# Editing a nanobody against a nuclear transport factor 2 family protein

The target is a nuclear transport factor 2 family protein from Actinomycetes, or possibly one domain of it. The site combines a helical stretch with neighbouring strands and loops. Every structure and effect described here is computed from a model of the complex, not measured.

Target sequence: MSDNVVSRFFELGAKEDLDGAWECFADDGVWILPEGDGPGTTLNKQEIREHIEKMNELSHQITAQGLEGVFEKPVFLTGGEQAVVEWSLRKIGGDVIERGIDLFTLRDGKILVKDVFRKA

Starting nanobody: QVQLVESGGGLVQAGGSLRLSCAASGIRLSAFNTAWYRQDPGKQRALVARIDTDGETNYDDSVKGRFTISRDNAKNTVHLQMNSLKPEDTAVYYCNALYLRGFETYWGQGTQVTVSS

The two are predicted to dock like this:
């Protein structure tokens, strides 16, 4: 298990330990979606659990269709309280379809904010 | 609201044919990867056939040469022509629409296909 919570979140999600992935968020943590007008839709801790389930189901559909999501190793900013993860959706062995970044803000070894940006 | 409605399932003898249809409302199927999945009791849904936004198709090996997926963008429908049906084709068939940007996915309610000997 990785020492940092960002890598641990993705590792737990990949193992389908959805409760474990959810517990990586602080009790007041939020996940900000790239969809919606203005700043994007913000999910609270309870809404995050359902969203993790939906993302897991979607990952199975993506895999079944010959696609894969790739998440790069996190890059920590000065001070260690923020990290960036690059990601892409691609055809297996082929072209990138979509890409973006997740910007994480951390507190006390937990995810306080997961802010998702999708390349237009 | 988005709705996918399947039709065309039923009982057919082995060697027969069925044509499944999926009518969409609330979305334009041309913007989605569209697919037919099957589900056997106690198992996860499995891809049978898909048609991509650019019109490319892909099939599970067990149905190649027998099943054909097509999309009618004007009518906003997707179809699965099922020929030379075998008893092992018996399953509930689901229409699926997947929009890769924004992780948007929709399912129909399913239609039963039963192939008798």

Numbering runs sequentially along each chain, without an antibody scheme. Edits are always to the nanobody, and each mutant is compared with the reference, the best design so far.

At the start, the nanobody's Asn33, Tyr37 and Arg50 hydrogen-bond to target Gln65, while its Asn96 and Thr105 bond to target Gln61. Its CDR3 loop lays Leu100 and Phe103 against hydrophobic side chains.

## The helix and its neighbouring strands

What comes of threonine in place of Ala35, serine in place of Arg50 and glutamate in place of Leu98?

Prediction: Binding is diminished, and no reliable pose emerges. In the reference, Arg50 lies against target Gln65 and bonds to its backbone, a reach serine probably lacks. The other two positions also border Gln65, so any of the edits could be responsible.

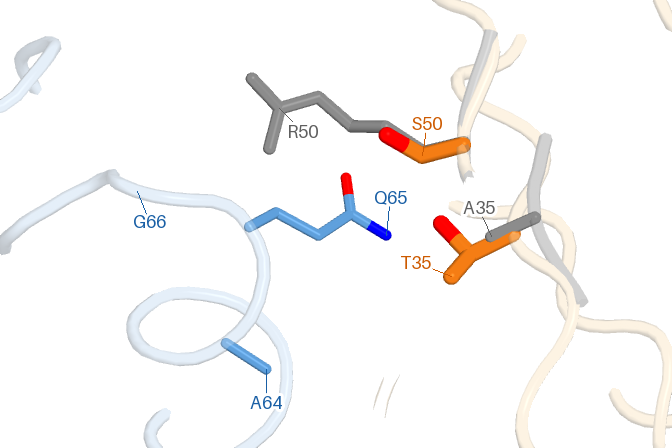
Serine at 50 and threonine at 35, overlaid on the earlier pose near target Ala64, Gln65 and Gly66, with old side chains gray, new ones orange and target residues blue. In every panel, a dashed line is a polar contact in that particular model; some don't hold up in repeat predictions, and the text doesn't count them.

What about leucine in place of Phe103?

Prediction: This boosts binding and becomes the reference. The CDR3 phenylalanine rests on target Met55, Leu58 and Ile62; leucine keeps the last two and reaches Leu89. Nanobody Gly102 gains a backbone hydrogen bond to target Glu98, although Leu100 and Arg101 lose some packing. A smaller hydrophobic side chain may let the loop settle differently.

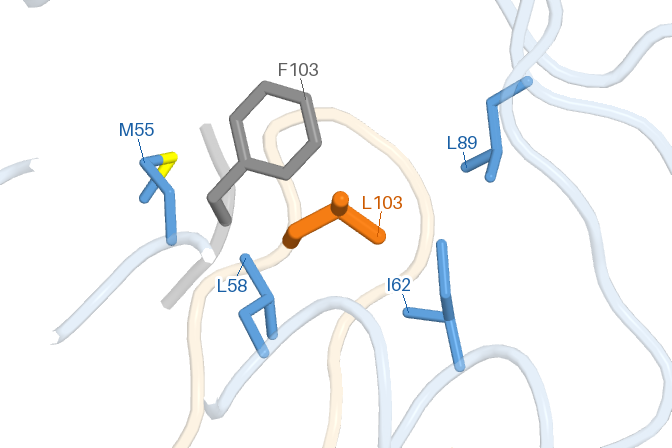
Leucine at 103 with target Met55, Leu58, Ile62 and Leu89.

How does leucine in place of Asn58 fare?

Prediction: Binding gets a boost, and the edit is carried forward. The CDR2 asparagine has no lasting contact, whereas leucine packs against target Gln65, as the nanobody's Leu47 now does too. Glutamine has a nonpolar stem beneath its polar tip, and covering it plausibly helps.

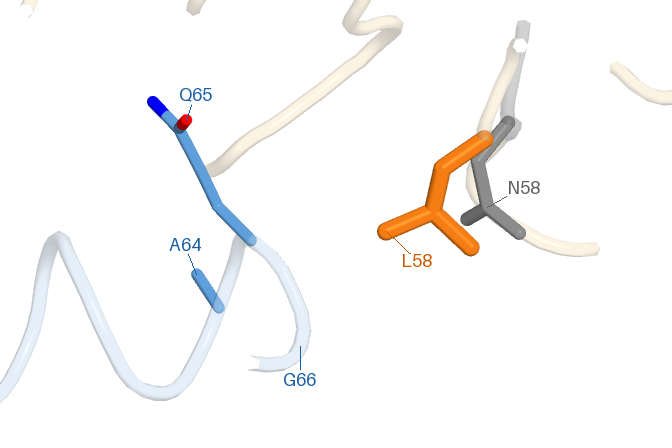
Leucine at 58 beside target Ala64, Gln65 and Gly66.

What follows from histidine in place of Asn33, threonine in place of Ala35 and tryptophan in place of Leu100?

Prediction: Binding is greatly diminished, and the nanobody docks differently. Position 33 in CDR1 trades its bond to target Gln65 for bonds to Glu98 and the Ile97 backbone, while threonine makes no lasting contact. Leu100 had rested on target Ile97; tryptophan spreads across Leu58, Ile62, Phe71, Trp87 and Leu89. Broader contact need not make a better complex.

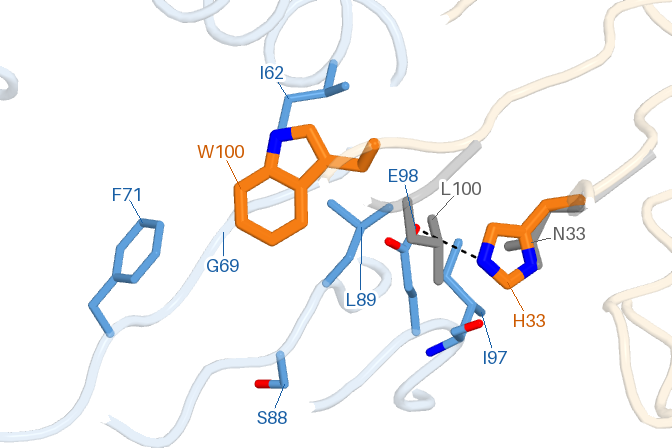
Tryptophan at 100 and histidine at 33 near target Ile62, Phe71, Leu89, Ile97 and Glu98, with the old binder overlaid on the new pose.

What if phenylalanine returns in place of Leu103?

Prediction: Binding is about unchanged, so leucine stays. The ring exchanges target Ile62 for Met55. Gly102 loses its bond to target Glu98, but nanobody Glu56 gains a salt bridge to target Lys91, and Leu100 and Arg101 recover packing. These shifts may cancel, and leucine's earlier advantage seems to depend on context.

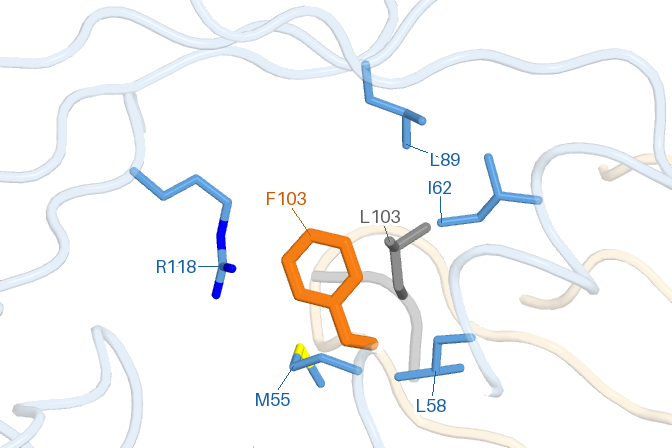
Phenylalanine at 103 with target Met55, Leu58, Ile62 and Leu89.

## CDR3 and the strand face

What happens with glutamine in place of Ala35, phenylalanine in place of Asp54 and glutamate in place of Gly102?

Prediction: The trio sharply diminishes binding and leaves no dependable pose. In the reference, Ala35 grazes target Gln65, Asp54 grazes Lys91, and the Gly102 backbone bonds to Glu98. All three replacements are larger, so crowding is possible, but no single edit can be blamed.

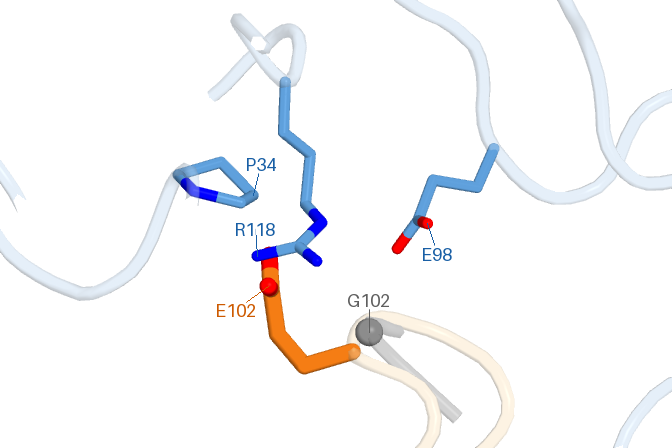
Glutamate at 102, overlaid on the earlier pose near target Pro34, Glu98 and Arg118.

And tryptophan in place of Arg101?

Prediction: Binding is heavily diminished, with no convincing placement. Arginine only brushes target Glu98 and Ala120, so lost contacts explain little. A rigid, neutral ring may suit this charged edge less than a flexible, positive chain.

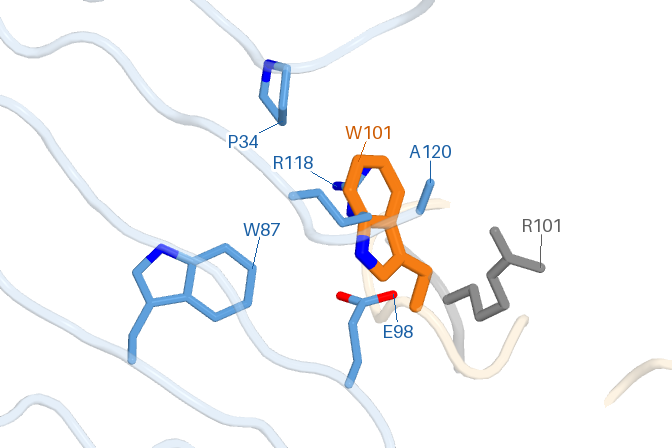
Tryptophan at 101, overlaid on the earlier pose near target Trp87, Glu98, Arg118 and Ala120.

How about tryptophan in place of Arg50, with phenylalanine in place of both Leu100 and Leu103?

Prediction: These edits greatly diminish binding, and the pose is unresolved. They replace Arg50's grip on target Gln65 and the leucines lying on target Ile97, Leu58 and Ile62. Phenylalanine alone is tolerated at 103, which points to the other edits or their combined bulk.

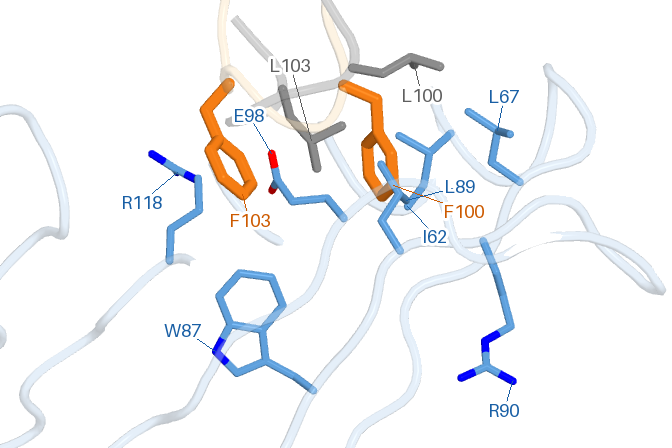
Phenylalanines at 100 and 103, overlaid on the earlier pose near target Ile62, Leu67, Trp87 and Leu89.

What is the effect of glutamine in place of Leu58, lysine in place of Leu100 and asparagine in place of Leu103?

Prediction: Binding is strongly diminished, without a trustworthy pose. The nanobody gives up three leucines that cover target Gln65, Ile97, Leu58 and Ile62. Polar groups are costly to bury against nonpolar surfaces, which may explain the joint result.

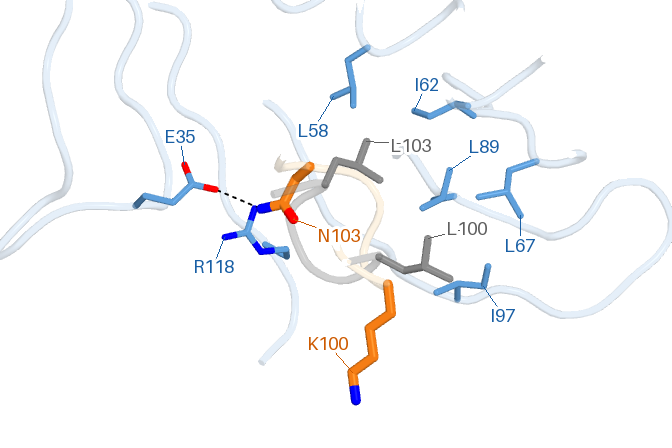
Asparagine at 103 and lysine at 100 with target Leu58, Ile62, Leu67, Leu89 and Ile97.

## CDR3 along the helix

What does arginine in place of Leu98 do?

Prediction: It diminishes binding severely, and the model finds no clear pose. Leucine makes only light contact with target Ile62 and Gln65, but it may occupy a sheltered space that cannot take a long, charged chain.

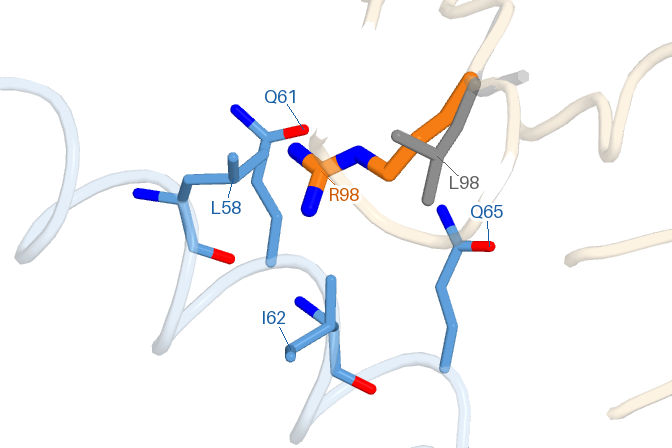
Arginine at 98, overlaid on the earlier pose near target Leu58, Gln61, Ile62 and Gln65.

What about histidine in place of Leu98?

Prediction: Again binding is greatly diminished and the pose uncertain. Histidine is shorter than arginine and mostly neutral, so charge alone is an unlikely explanation. The space beside target Ile62 and Gln65 seems to prefer an aliphatic side chain.

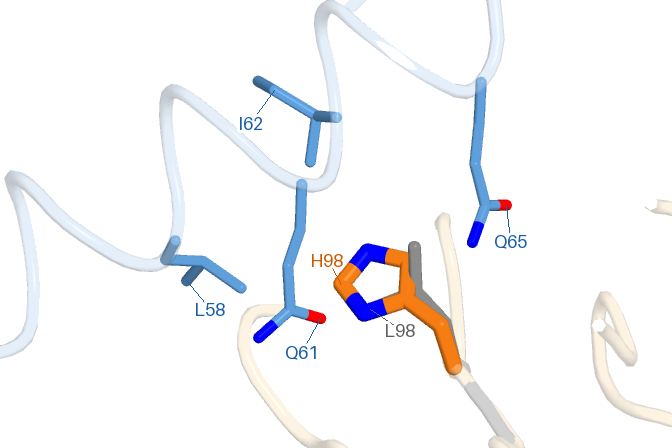
Histidine at 98, overlaid on the earlier pose near target Leu58, Gln61, Ile62 and Gln65.

What results from serine in place of Tyr99, glutamate in place of Gly102 and alanine in place of Thr105?

Prediction: Together they give binding a large boost, and this mutant becomes the reference. Position 99 has no lasting contact either way. Position 102 loses its backbone bond to target Glu98 and brings a like charge near Glu35, while alanine gives up the bond to target Gln61.

The gains appear elsewhere. Nanobody Glu56 pairs with target Lys91, Leu98 packs on Gln61, and Leu100 reaches Ile62. Leu103 leaves target Leu58 and Ile62 and rests on Met55. The edited residues' own contacts do not explain the boost; CDR3 may be reseating as a whole.

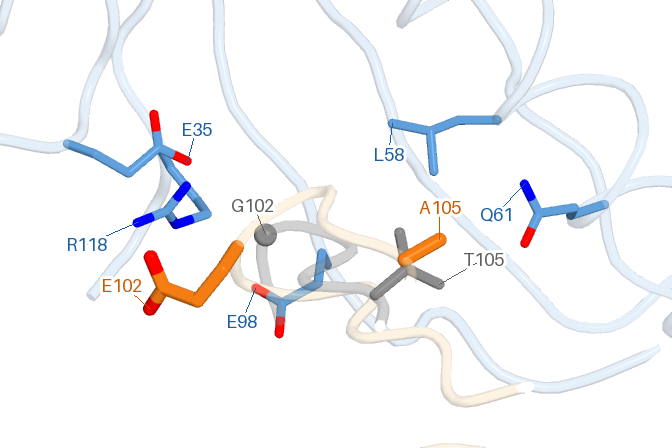
Glutamate at 102 and alanine at 105 with target Glu35, Leu58, Gln61, Glu98 and Arg118.

## The charged rim

How does the nanobody respond to tyrosine in place of Asp52, asparagine in place of Asp54 and lysine in place of Arg101?

Prediction: Binding is sharply diminished, with no credible pose. Of the CDR2 aspartates, Asp52 skims target Lys91 and Asp54 has no stable contact. Arg101 now forms a salt bridge with target Glu98, lies against Arg118 despite their like charges, and bonds to the Lys119 backbone. Lysine may not reproduce this network, though the other edits could contribute.

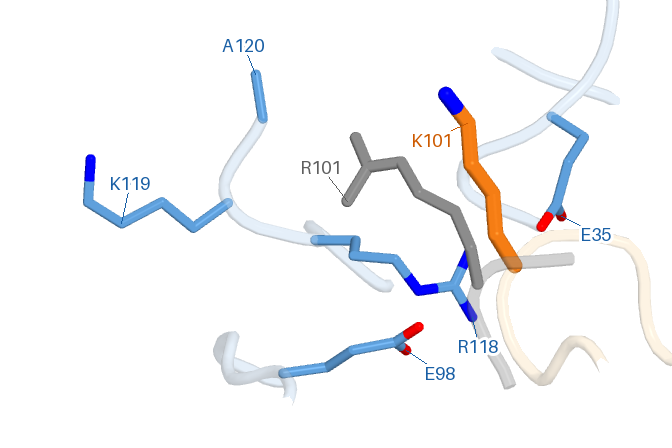
Lysine at 101 with target Glu35, Glu98, Arg118, Lys119 and Ala120.

What changes with aspartate in place of Glu56?

Prediction: Binding holds about level, and the reference keeps glutamate. Either CDR2 acid forms the salt bridge with target Lys91, and nanobody Leu98 adds packing on target Ile62. Lysine's flexibility probably accommodates both lengths.

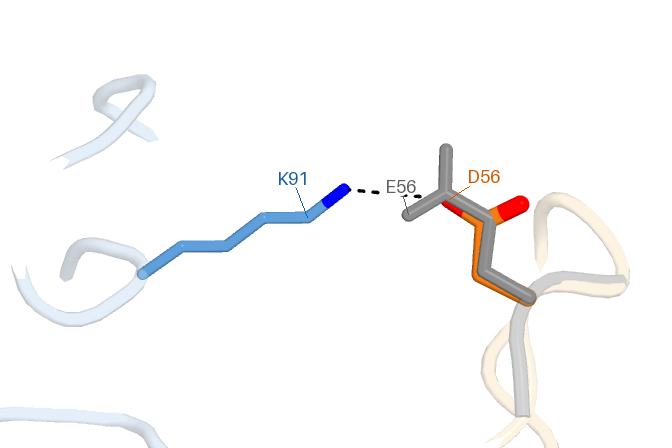
Aspartate at 56 with target Lys91.

## Around the helix glutamines and methionine

What does asparagine in place of Ala35 bring?

Prediction: This lone edit greatly diminishes binding and yields no firm pose. Alanine only grazes target Gln65, amid nanobody residues that bond to it. A larger, polar side chain may crowd that arrangement, which also fits the earlier mutants carrying threonine or glutamine here.

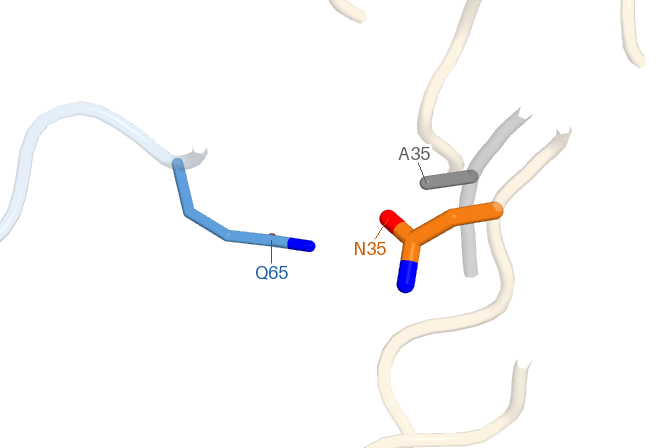
Asparagine at 35 beside target Gln65.

What of tyrosine in place of Phe32, glycine in place of Glu102 and methionine in place of Leu103?

Prediction: The combination diminishes binding. Position 32 stays out of steady contact, glycine removes the like charge near target Glu35, and methionine adds target Leu58 to the Met55 contact. Nanobody Leu100 shifts from target Ile62 to Leu89, while Leu98 gains Ile62. These changes look harmless and leave the decline unexplained.

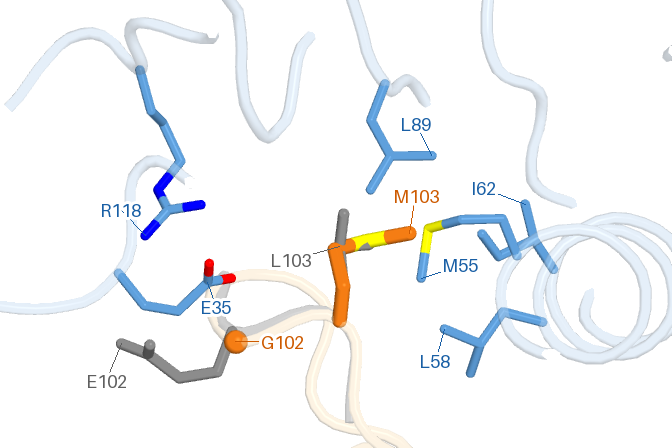
Methionine at 103 and glycine at 102 with target Glu35, Met55, Leu58, Ile62 and Leu89.

How do tyrosine in place of Phe32, aspartate in place of Glu104 and threonine in place of Ala105 fare?

Prediction: Binding is diminished. Tyrosine again finds no steady partner, and threonine restores packing on target Leu58 and a bond to Gln61. The shorter acid at 104 loses the salt bridge to target Lys54, a plausible cause that this mutant does not isolate.

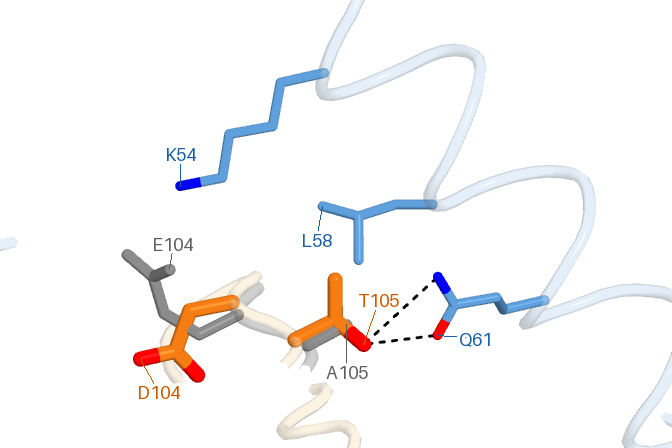
Threonine at 105 and aspartate at 104 with target Lys54, Leu58 and Gln61.

What happens with tyrosine in place of Leu103?

Prediction: The edit diminishes binding. Tyrosine keeps target Met55 and adds Leu58, and nanobody Leu100 gains target Leu89, but Arg101 loses its packing on target Glu98. Since phenylalanine is tolerated in an earlier reference, the hydroxyl or the reseated loop may matter more than the ring itself.

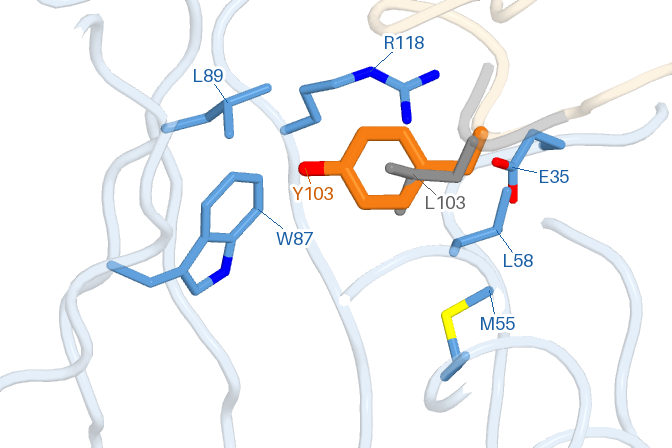
Tyrosine at 103 with target Met55, Leu58, Trp87, Leu89 and Arg118.

And phenylalanine in place of Arg50?

Prediction: Binding is diminished. The ring still lies on target Gln65 but cannot bond to its backbone. The nanobody's Tyr37, Asn96 and Leu58 also lose their hold on Gln65, although Leu100 gains target Leu89. Arginine appears to organize the whole cluster.

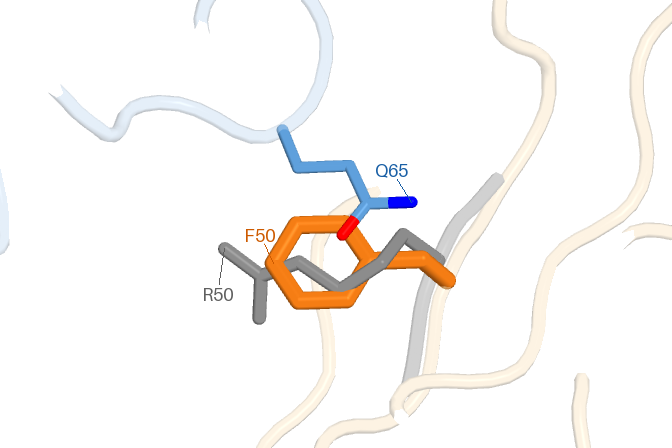
Phenylalanine at 50 against target Gln65.

## What this target wants

The best design overall carries leucine at 58 and 103, serine at 99, glutamate at 102 and alanine at 105. It is predicted to bind far better than the start, with a confidently modelled interface.

Final nanobody: QVQLVESGGGLVQAGGSLRLSCAASGIRLSAFNTAWYRQDPGKQRALVARIDTDGETLYDDSVKGRFTISRDNAKNTVHLQMNSLKPEDTAVYYCNALSLRELEAYWGQGTQVTVSS

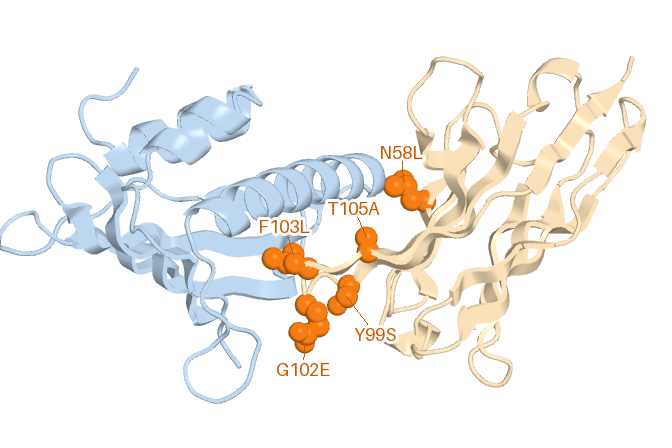
The final complex, with the target pale blue, the nanobody pale orange and side chains that differ from the start as orange spheres.

The predictions favor enclosing target Gln65, with hydrogen bonds from nanobody Asn33, Tyr37, Arg50 and Asn96 and nonpolar cover from its Leu47 and Leu58. Target Gln61 takes a bond from Asn96 and packing from Leu98 and Trp107.

For the target's hydrophobic patch of Met55, Ile62, Leu67 and Ile97, they favor medium-sized nonpolar side chains at nanobody positions 100 and 103. Around it, they favor Arg101 facing target Glu98, either acid at 56 facing Lys91 and, less certainly, glutamate at 104 reaching Lys54. The edits at 99, 102 and 105 are supported only as a set.

The predictions argue against enlarging the nanobody's Ala35, putting polar or charged residues at 98, placing aromatic rings at 50 or 101, and using tyrosine at 103.